# Fitting a minibinder to an exposed strand of a thioesterase

An exposed β-strand poses two chemical problems: its backbone needs precisely aligned hydrogen-bond partners, while the greasy and charged side chains around it need complementary neighbours. Here the strand belonged to a thioesterase superfamily protein from Campylobacterales, and its partner was an 81-residue minibinder. All structures and outcomes here were predicted by computation, not measured.

Target sequence: MAKEHSDNIDELIQVAITPQTALNTHERINTVYSGEIVKMEAGYAKVMLETIEGMRADDLGLVHGGFIFSAADFAAMAAVNEPNVVLASCNCLFLAPVRVGDTVTFEATEHQKEGRKRNVTVRGFVHEIKVFEGEFKTVVTERHVLRLDLMKNIDA

Starting binder: MRNRRMVINLESADGKSIYKMRLFLDSDYEILLAIEKIRDGKVIEKYNAEVRVKIKITDENAKEIYRRVAKAVKKKLDAMQ

Co-folded model of the target and the binder:
Amino acid sequence: MAKEHSDNIDELIQVAITPQTALNTHERINTVYSGEIVKMEAGYAKVMLETIEGMRADDLGLVHGGFIFSAADFAAMAAVNEPNVVLASCNCLFLAPVRVGDTVTFEATEHQKEGRKRNVTVRGFVHEIKVFEGEFKTVVTERHVLRLDLMKNIDA
Amino acid sequence: MRNRRMVINLESADGKSIYKMRLFLDSDYEILLAIEKIRDGKVIEKYNAEVRVKIKITDENAKEIYRRVAKAVKKKLDAMQ
């Protein structure tokens, strides 16, 4: 009797585990507001953002687009995963509204690597509906961006 | 659906580490995990997991399913050590 209800838990649940590539950049990001990495490999990252009340823009429950951008950008930075990567520019489209309570899945794919430039396409979905698409132009600098040329402008 | 994520901490079989698991509902039958292995207060390893479940995940059963998934993932993590 008891044995018949102790089905092998493996038969009910199929598990695939992979080691996550170490995150070499943006290690202190607030994952509550910028999303969690759920898959990562060289040139690729998948980030899931659970949208919460703190992201609400209005009484109807619209999520402020800045939070969608924040998670998309984090996914792009994770896909590049260089210690000294910075976003230089982005062309993006907010293709559909996101409501508080939606979970947004972001997929980032690096498709171009030319010198210090790394170009990343990011697409964001709520279920099957594309809510975001962007081309992120990033640059890998020689050292941390906050250590570049900061002293040049003191005497200007 | 309200129960779309959960955080579960489980101790490794050798008692030396904690697996901090963040579970995300990806579909009615699929859960994605971001996992940190913590020892002496430091993250020493990270894993991702993709989990498929044979029954539909609903508001009524999600928390119990997440707990069962976390235990199954822990069992596999321990075996990989």

Residues belong to the binder unless marked as the target's. The binder's fourth strand paired with target residues Leu12 to Gln20, and its helix covered target Ile13, Val15 and Ile17. Each trial mutated the reference, the best design so far, and was compared with it.

## The paired strand and neighbouring sheet

Trial 1 put tyrosine in place of Arg4, leucine in place of Val51, phenylalanine in place of Arg68 and isoleucine in place of Lys76. Predicted affinity was much lower. Leu51 and Phe68 reached target Leu12, but Lys54 lost its backbone hydrogen bond there, suggesting that the new packing disturbed the pairing.

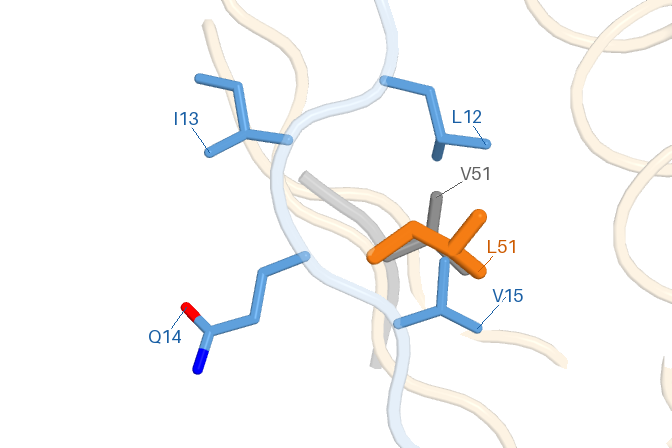
Leucine (orange) in place of Val51 (gray), beside target Leu12 and Val15 (blue). Here and below, any dashes link polar atoms that lie close in one sampled model; some don't hold up in repeat predictions, and the text doesn't count them.

Trial 2, with histidine in place of Arg4, tyrosine in place of Arg5 and tryptophan in place of Asp26, was predicted to impair binding. Trp26 gained packing against target Lys46, Met48 and Thr105, but position 5 lost its salt bridge to target Glu50.

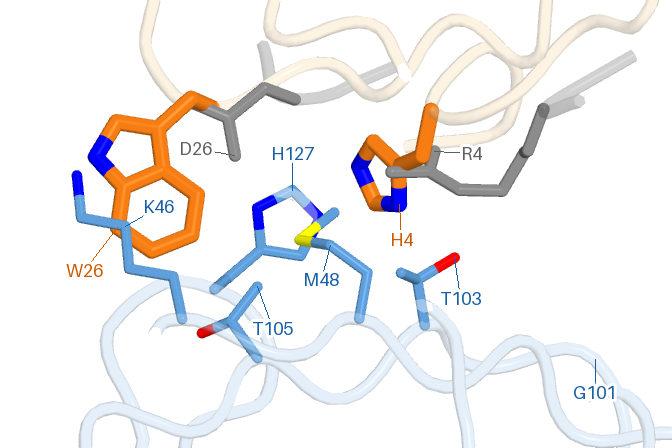
Tryptophan at 26 and histidine at 4, near target Met48 and His127.

In trial 3, phenylalanine in place of Asn48 left predicted affinity about the same. The ring added packing against target Ile37, Lys39 and Met40, perhaps offsetting the loss of asparagine's hydrogen bonds to the target backbone. The reference stood.

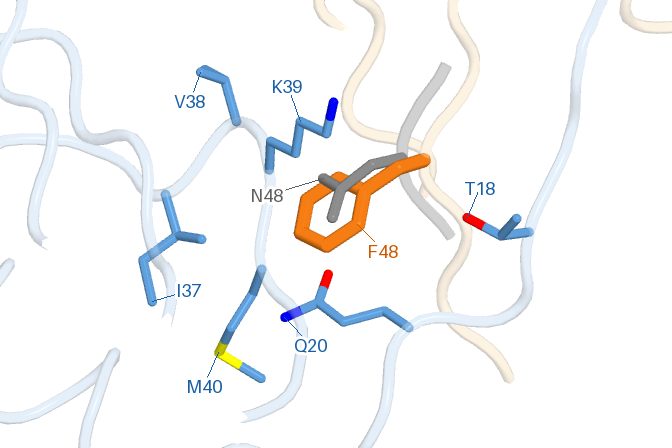
Phenylalanine at 48, near target Ile37 and Met40.

Trial 4 combined tryptophan in place of Leu32, tyrosine in place of Asn48, threonine in place of Glu50 and phenylalanine in place of Lys54. The modelled interface deteriorated sharply. New aromatic contacts formed, but the salt bridge to target Lys39 and the backbone pairing with target Leu12 disappeared.

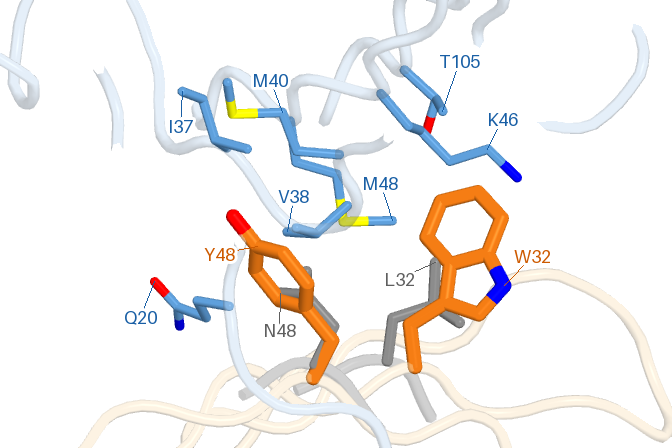
Tyrosine at 48 and tryptophan at 32, around target Val38.

## The helix and the sheet beside it

Trial 5, lysine in place of Ala72, was predicted to improve binding. Alanine had only grazed the target from the helix. Lysine, a long hydrocarbon stem with a charged tip, lay against target Ile13 and Val15 and hydrogen-bonded to the backbone of target Asp10 and Ile13. This design became the reference.

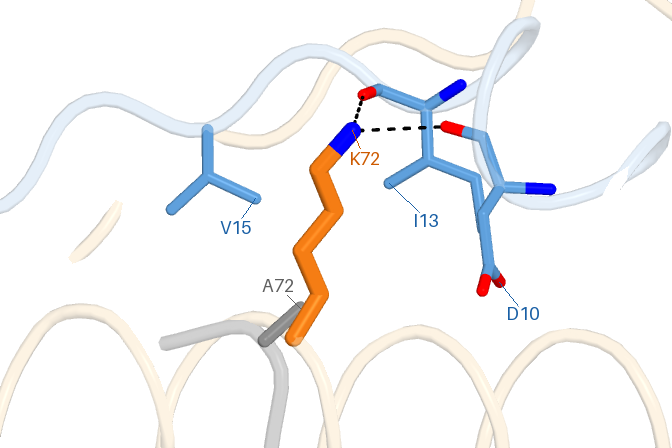
Lysine at 72, near target Asp10, Ile13 and Val15.

With isoleucine in place of Ala49 in trial 6, predicted affinity was far lower. Both side chains touched target Ile17, but nearby Lys46 lost its backbone pairing with target Gln20. The extra bulk probably pried that end of the strand away.

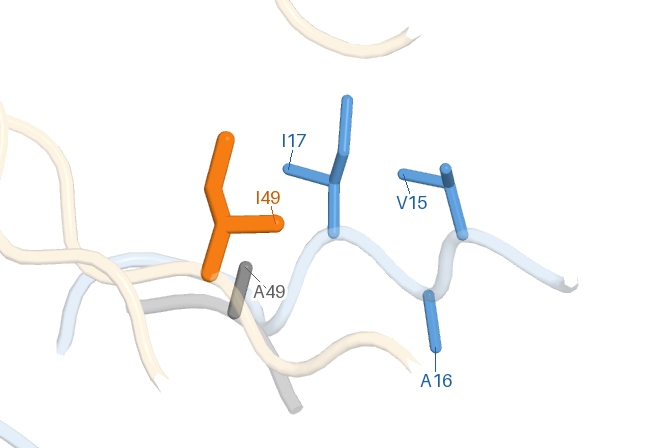
Isoleucine at 49, near target Val15 and Ile17.

Trial 7 introduced glutamine in place of Arg4, tyrosine in place of Asp26 and leucine in place of Lys76, and was expected to enhance affinity. On the second strand, Tyr26 exchanged a salt bridge with target Lys46 for a hydrogen bond and added packing against target Met48 and Thr105. Leu76 still covered target Val15 and Ile17, now without a charge. Either could have helped, and all three mutations were carried forward.

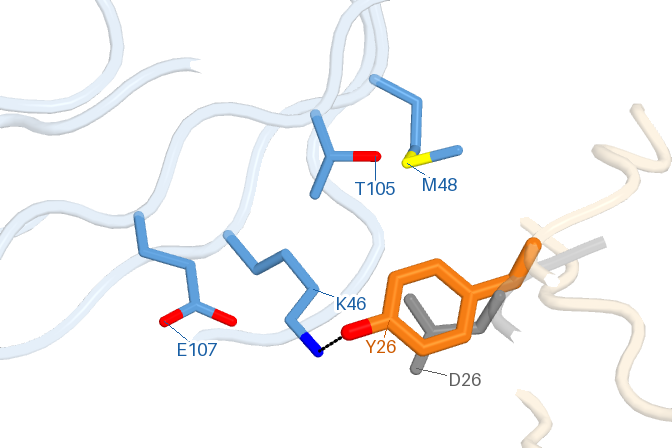
Tyrosine at 26, near target Lys46, Met48 and Thr105.

Leucine in place of Asn48, in trial 8, was predicted to diminish binding greatly. Side-chain hydrogen bonds to target Gln20 and Ile37 vanished. Unlike phenylalanine, leucine did not pack against target Ile37 or Met40, so it apparently offered too little in return.

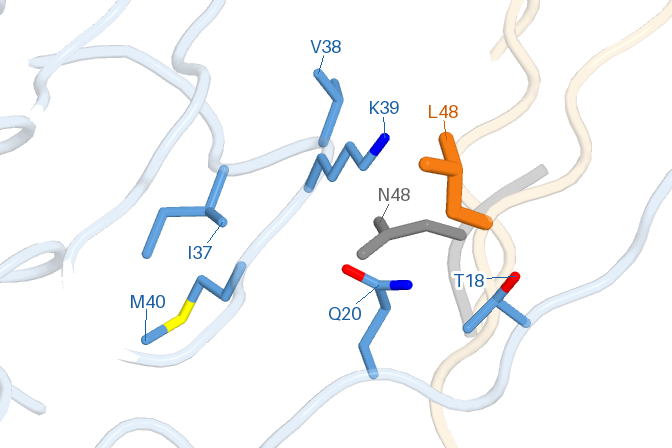
Leucine at 48, near target Gln20 and Val38.

Trial 9 put leucine in place of Asn3 and Lys71, and glutamate in place of Tyr26 and Lys54. Predicted affinity was lower. Glu26 restored a salt bridge to target Lys46 but gave up the ring's packing, which may have mattered more.

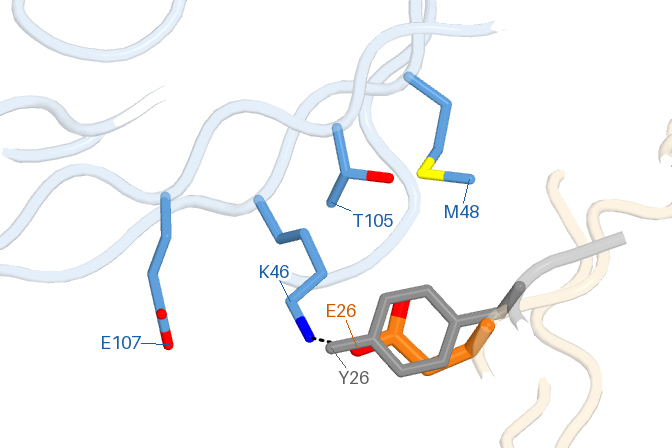
Glutamate at 26, near target Lys46 and Met48.

## Around the target's hydrophobic ridge

In trial 10, with phenylalanine in place of Ala49 and Leu76 and tyrosine in place of Arg52, the modelled interface deteriorated severely. No reliable binding pose emerged. Ala49 and Leu76 had both touched target Ile17, so crowding there was plausible.

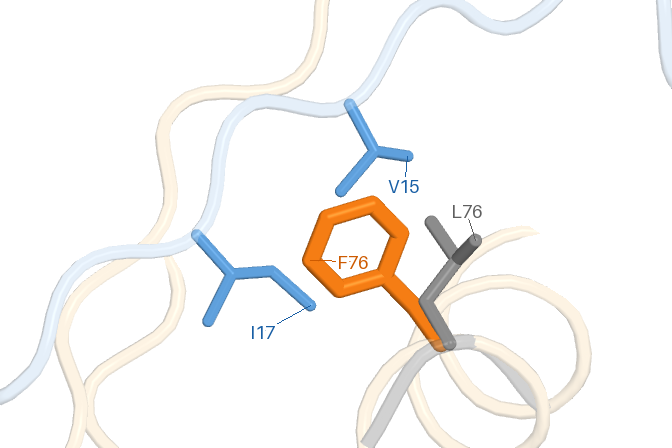
Phenylalanine at 76, overlaid on the reference pose near target Val15 and Ile17.

Trial 11 used alanine in place of Tyr26, glutamate in place of Asn48 and phenylalanine in place of Leu77, and was expected to reduce affinity substantially. Glu48 hydrogen-bonded to target Gln20 and Met40, but Ala26 scarcely reached target Met48, and Met80 lost contact with target Ile17.

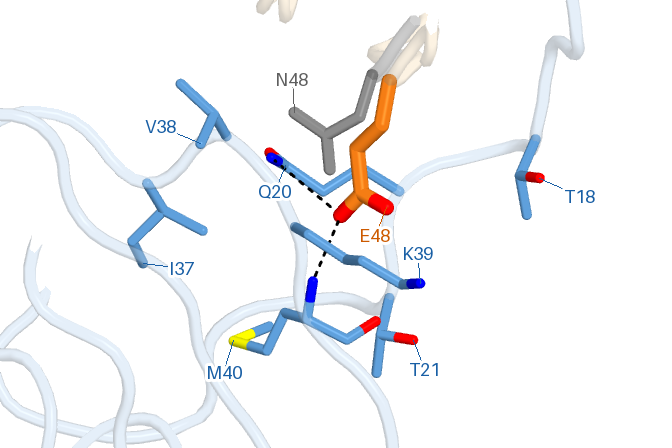
Glutamate at 48, near target Gln20 and Met40.

Trial 12 brought valine in place of Leu25, methionine in place of Ala49, phenylalanine in place of Glu50 and histidine in place of Lys72. Predicted affinity was much lower. The binder could not be placed with confidence, so bulk at 49 and the removal of two charged anchors remained only suspects.

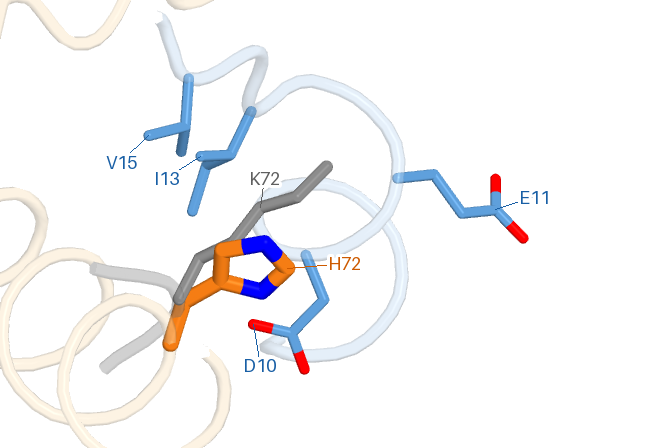
Histidine at 72, near target Asp10 and Ile13.

For trial 13, leucine in place of Glu64, predicted binding was essentially unchanged. Neither side chain made lasting contact with the target from this helix position, and the reference was retained.

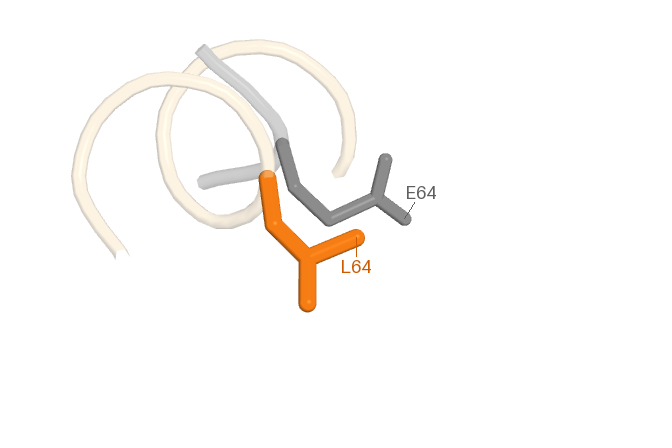
Leucine at 64, with no target residue nearby.

Trial 14, with methionine in place of Leu33, histidine in place of Tyr47 and phenylalanine in place of Glu50, was predicted to impair binding severely. His47 lacked tyrosine's contact with target Pro19. Phe50 kept its backbone pairing but, being uncharged, lost the salt bridge to target Lys39.

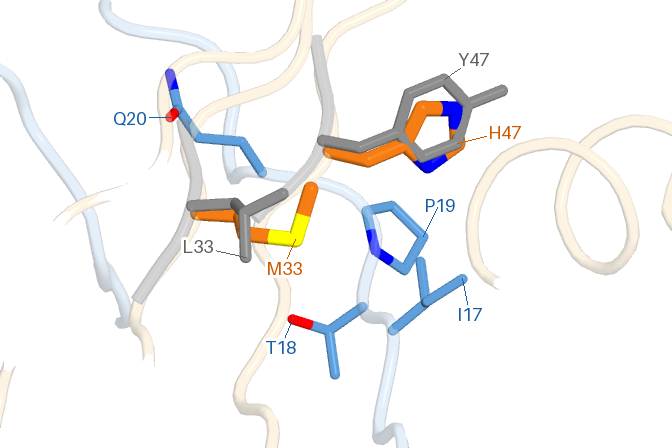
Histidine at 47 and methionine at 33, with target Ile17 and Pro19.

## Across the face of the sheet

Trial 15 set alanine in place of Arg5, lysine in place of Arg22 and phenylalanine in place of Asn48 and Tyr66. Together they were predicted to boost binding. Lys22 kept the salt bridge to target Glu36 and added a hydrogen bond to target Thr31, while Phe48 spread across target Ile37 to Met40. Ala5 gave up a salt bridge, and Phe66 made no steady contact. Phe48 alone had been neutral in an earlier design, so no single mutation could take the credit. All four entered the reference.

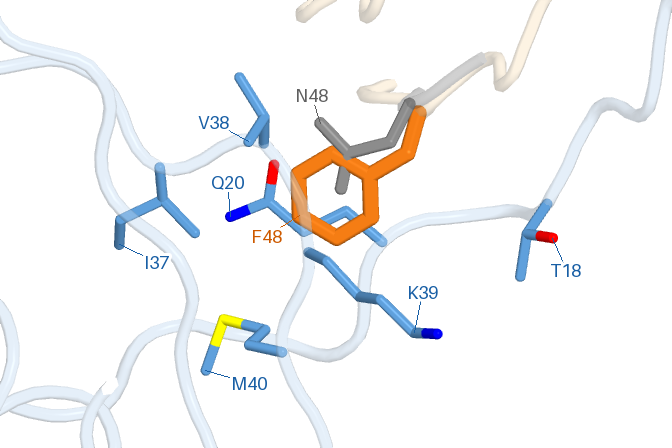
Phenylalanine at 48, near target Gln20 and Ile37 to Met40.

Trial 16 tested phenylalanine in place of Tyr26 and Leu77, arginine in place of Ala49 and glutamine in place of Lys72. The modelled interface deteriorated drastically. With no trustworthy pose, contacts could not explain the result, although position 49 had again been enlarged.

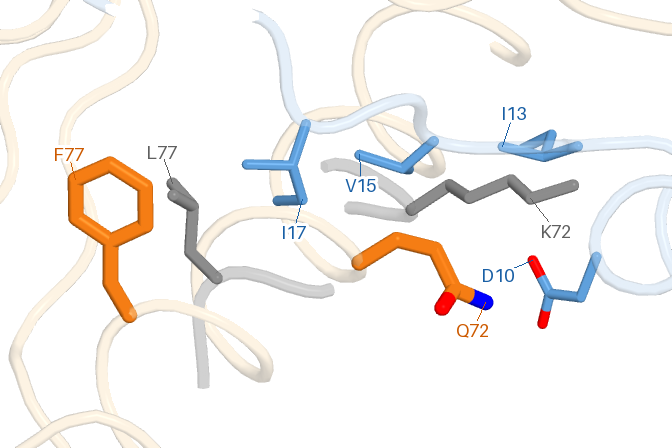
Glutamine at 72 and phenylalanine at 77, with target Ile13 and Ile17.

In trial 17, histidine in place of Tyr47, tyrosine in place of Phe48, asparagine in place of Arg52 and tryptophan in place of Lys54 were expected to reduce affinity. Tyr48 hydrogen-bonded to the backbone of target Met40 but lost packing there and against target Ile37. Gains and losses elsewhere left the cause unclear.

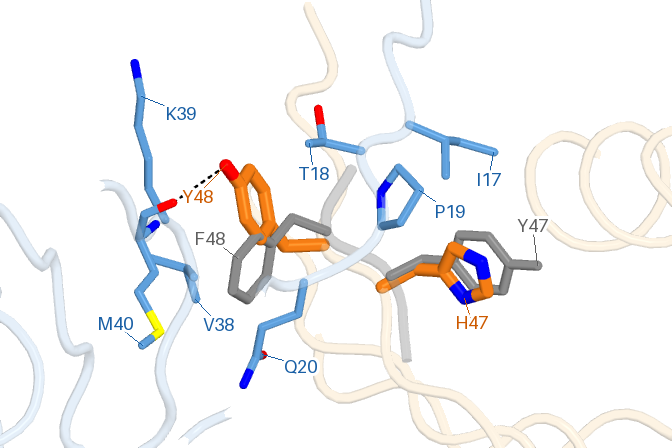
Tyrosine at 48 and histidine at 47, near target Pro19 and Met40.

Trial 18 had leucine in place of Ala49 and Glu50, and lysine in place of Arg52. Predicted affinity was far lower. No dependable pose was found, but the mutations both enlarged position 49 and removed the charge facing target Lys39.

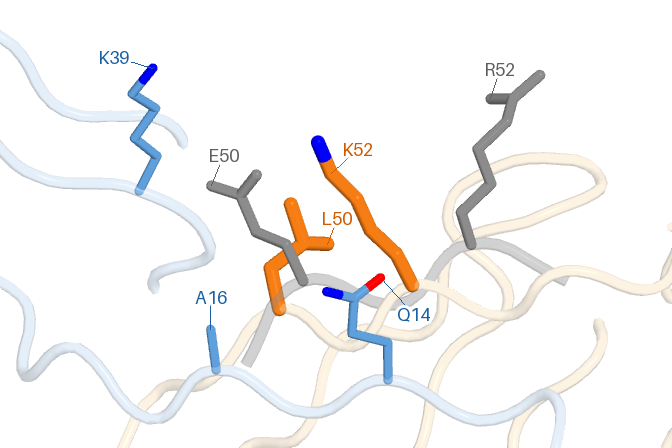
Lysine at 52 and leucine at 50, with target Gln14, Ala16 and Lys39.

Trial 19, with arginine in place of Phe24, tryptophan in place of Tyr26 and Phe48, and tyrosine in place of Lys75, was predicted to diminish binding sharply. Arg24 formed a salt bridge with target Glu36 but brought charge beside hydrophobic target Val38 and Met48. Gln4 lost its hydrogen bonds to target Thr103, perhaps because the larger rings shifted the sheet.

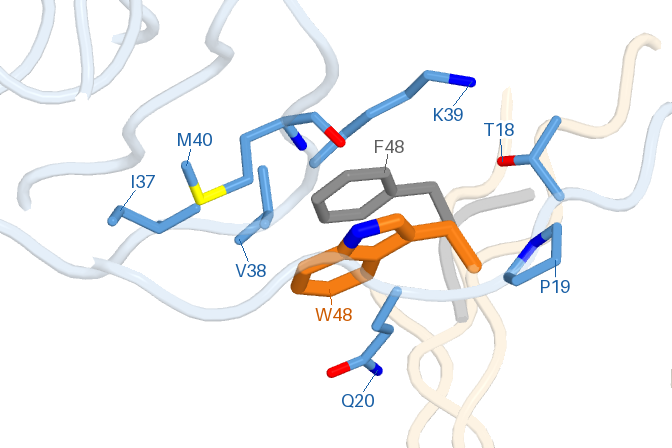
Tryptophan at 48, near target Ile37 and Met40.

## The whole interface

The best design came from trial 15 and included the mutations of trials 5 and 7. Its interface was modelled with confidence, and its predicted affinity was much higher than the starting binder's.

Final binder: MRNQAMVINLESADGKSIYKMKLFLYSDYEILLAIEKIRDGKVIEKYFAEVRVKIKITDENAKEIFRRVAKKVKKLLDAMQ

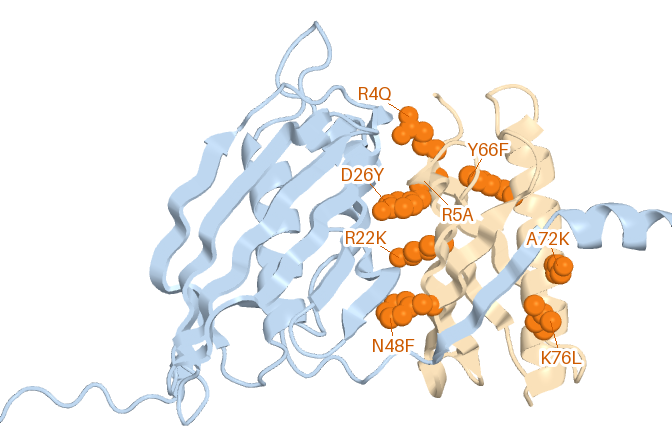
The final complex, with the target pale blue, the binder pale orange and mutated side chains as orange spheres.

The predictions favored unbroken backbone pairing through positions 46, 48, 50, 52 and 54, with a small alanine at 49. Over target Ile13, Val15 and Ile17, they favored aliphatic side chains at 69, 73, 76, 77 and 80, plus a lysine at 72 that reached the target backbone. On the sheet, the preferred combination had phenylalanine at 24 and 48 and tyrosine at 26 and 47, with Lys22 and Glu50 countering target Glu36 and Lys39.

The clearest things to avoid were bulk at 49 and leucine at 48. Replacing Glu50 or Lys54 also consistently accompanied lower predicted affinity, though neither was tested alone.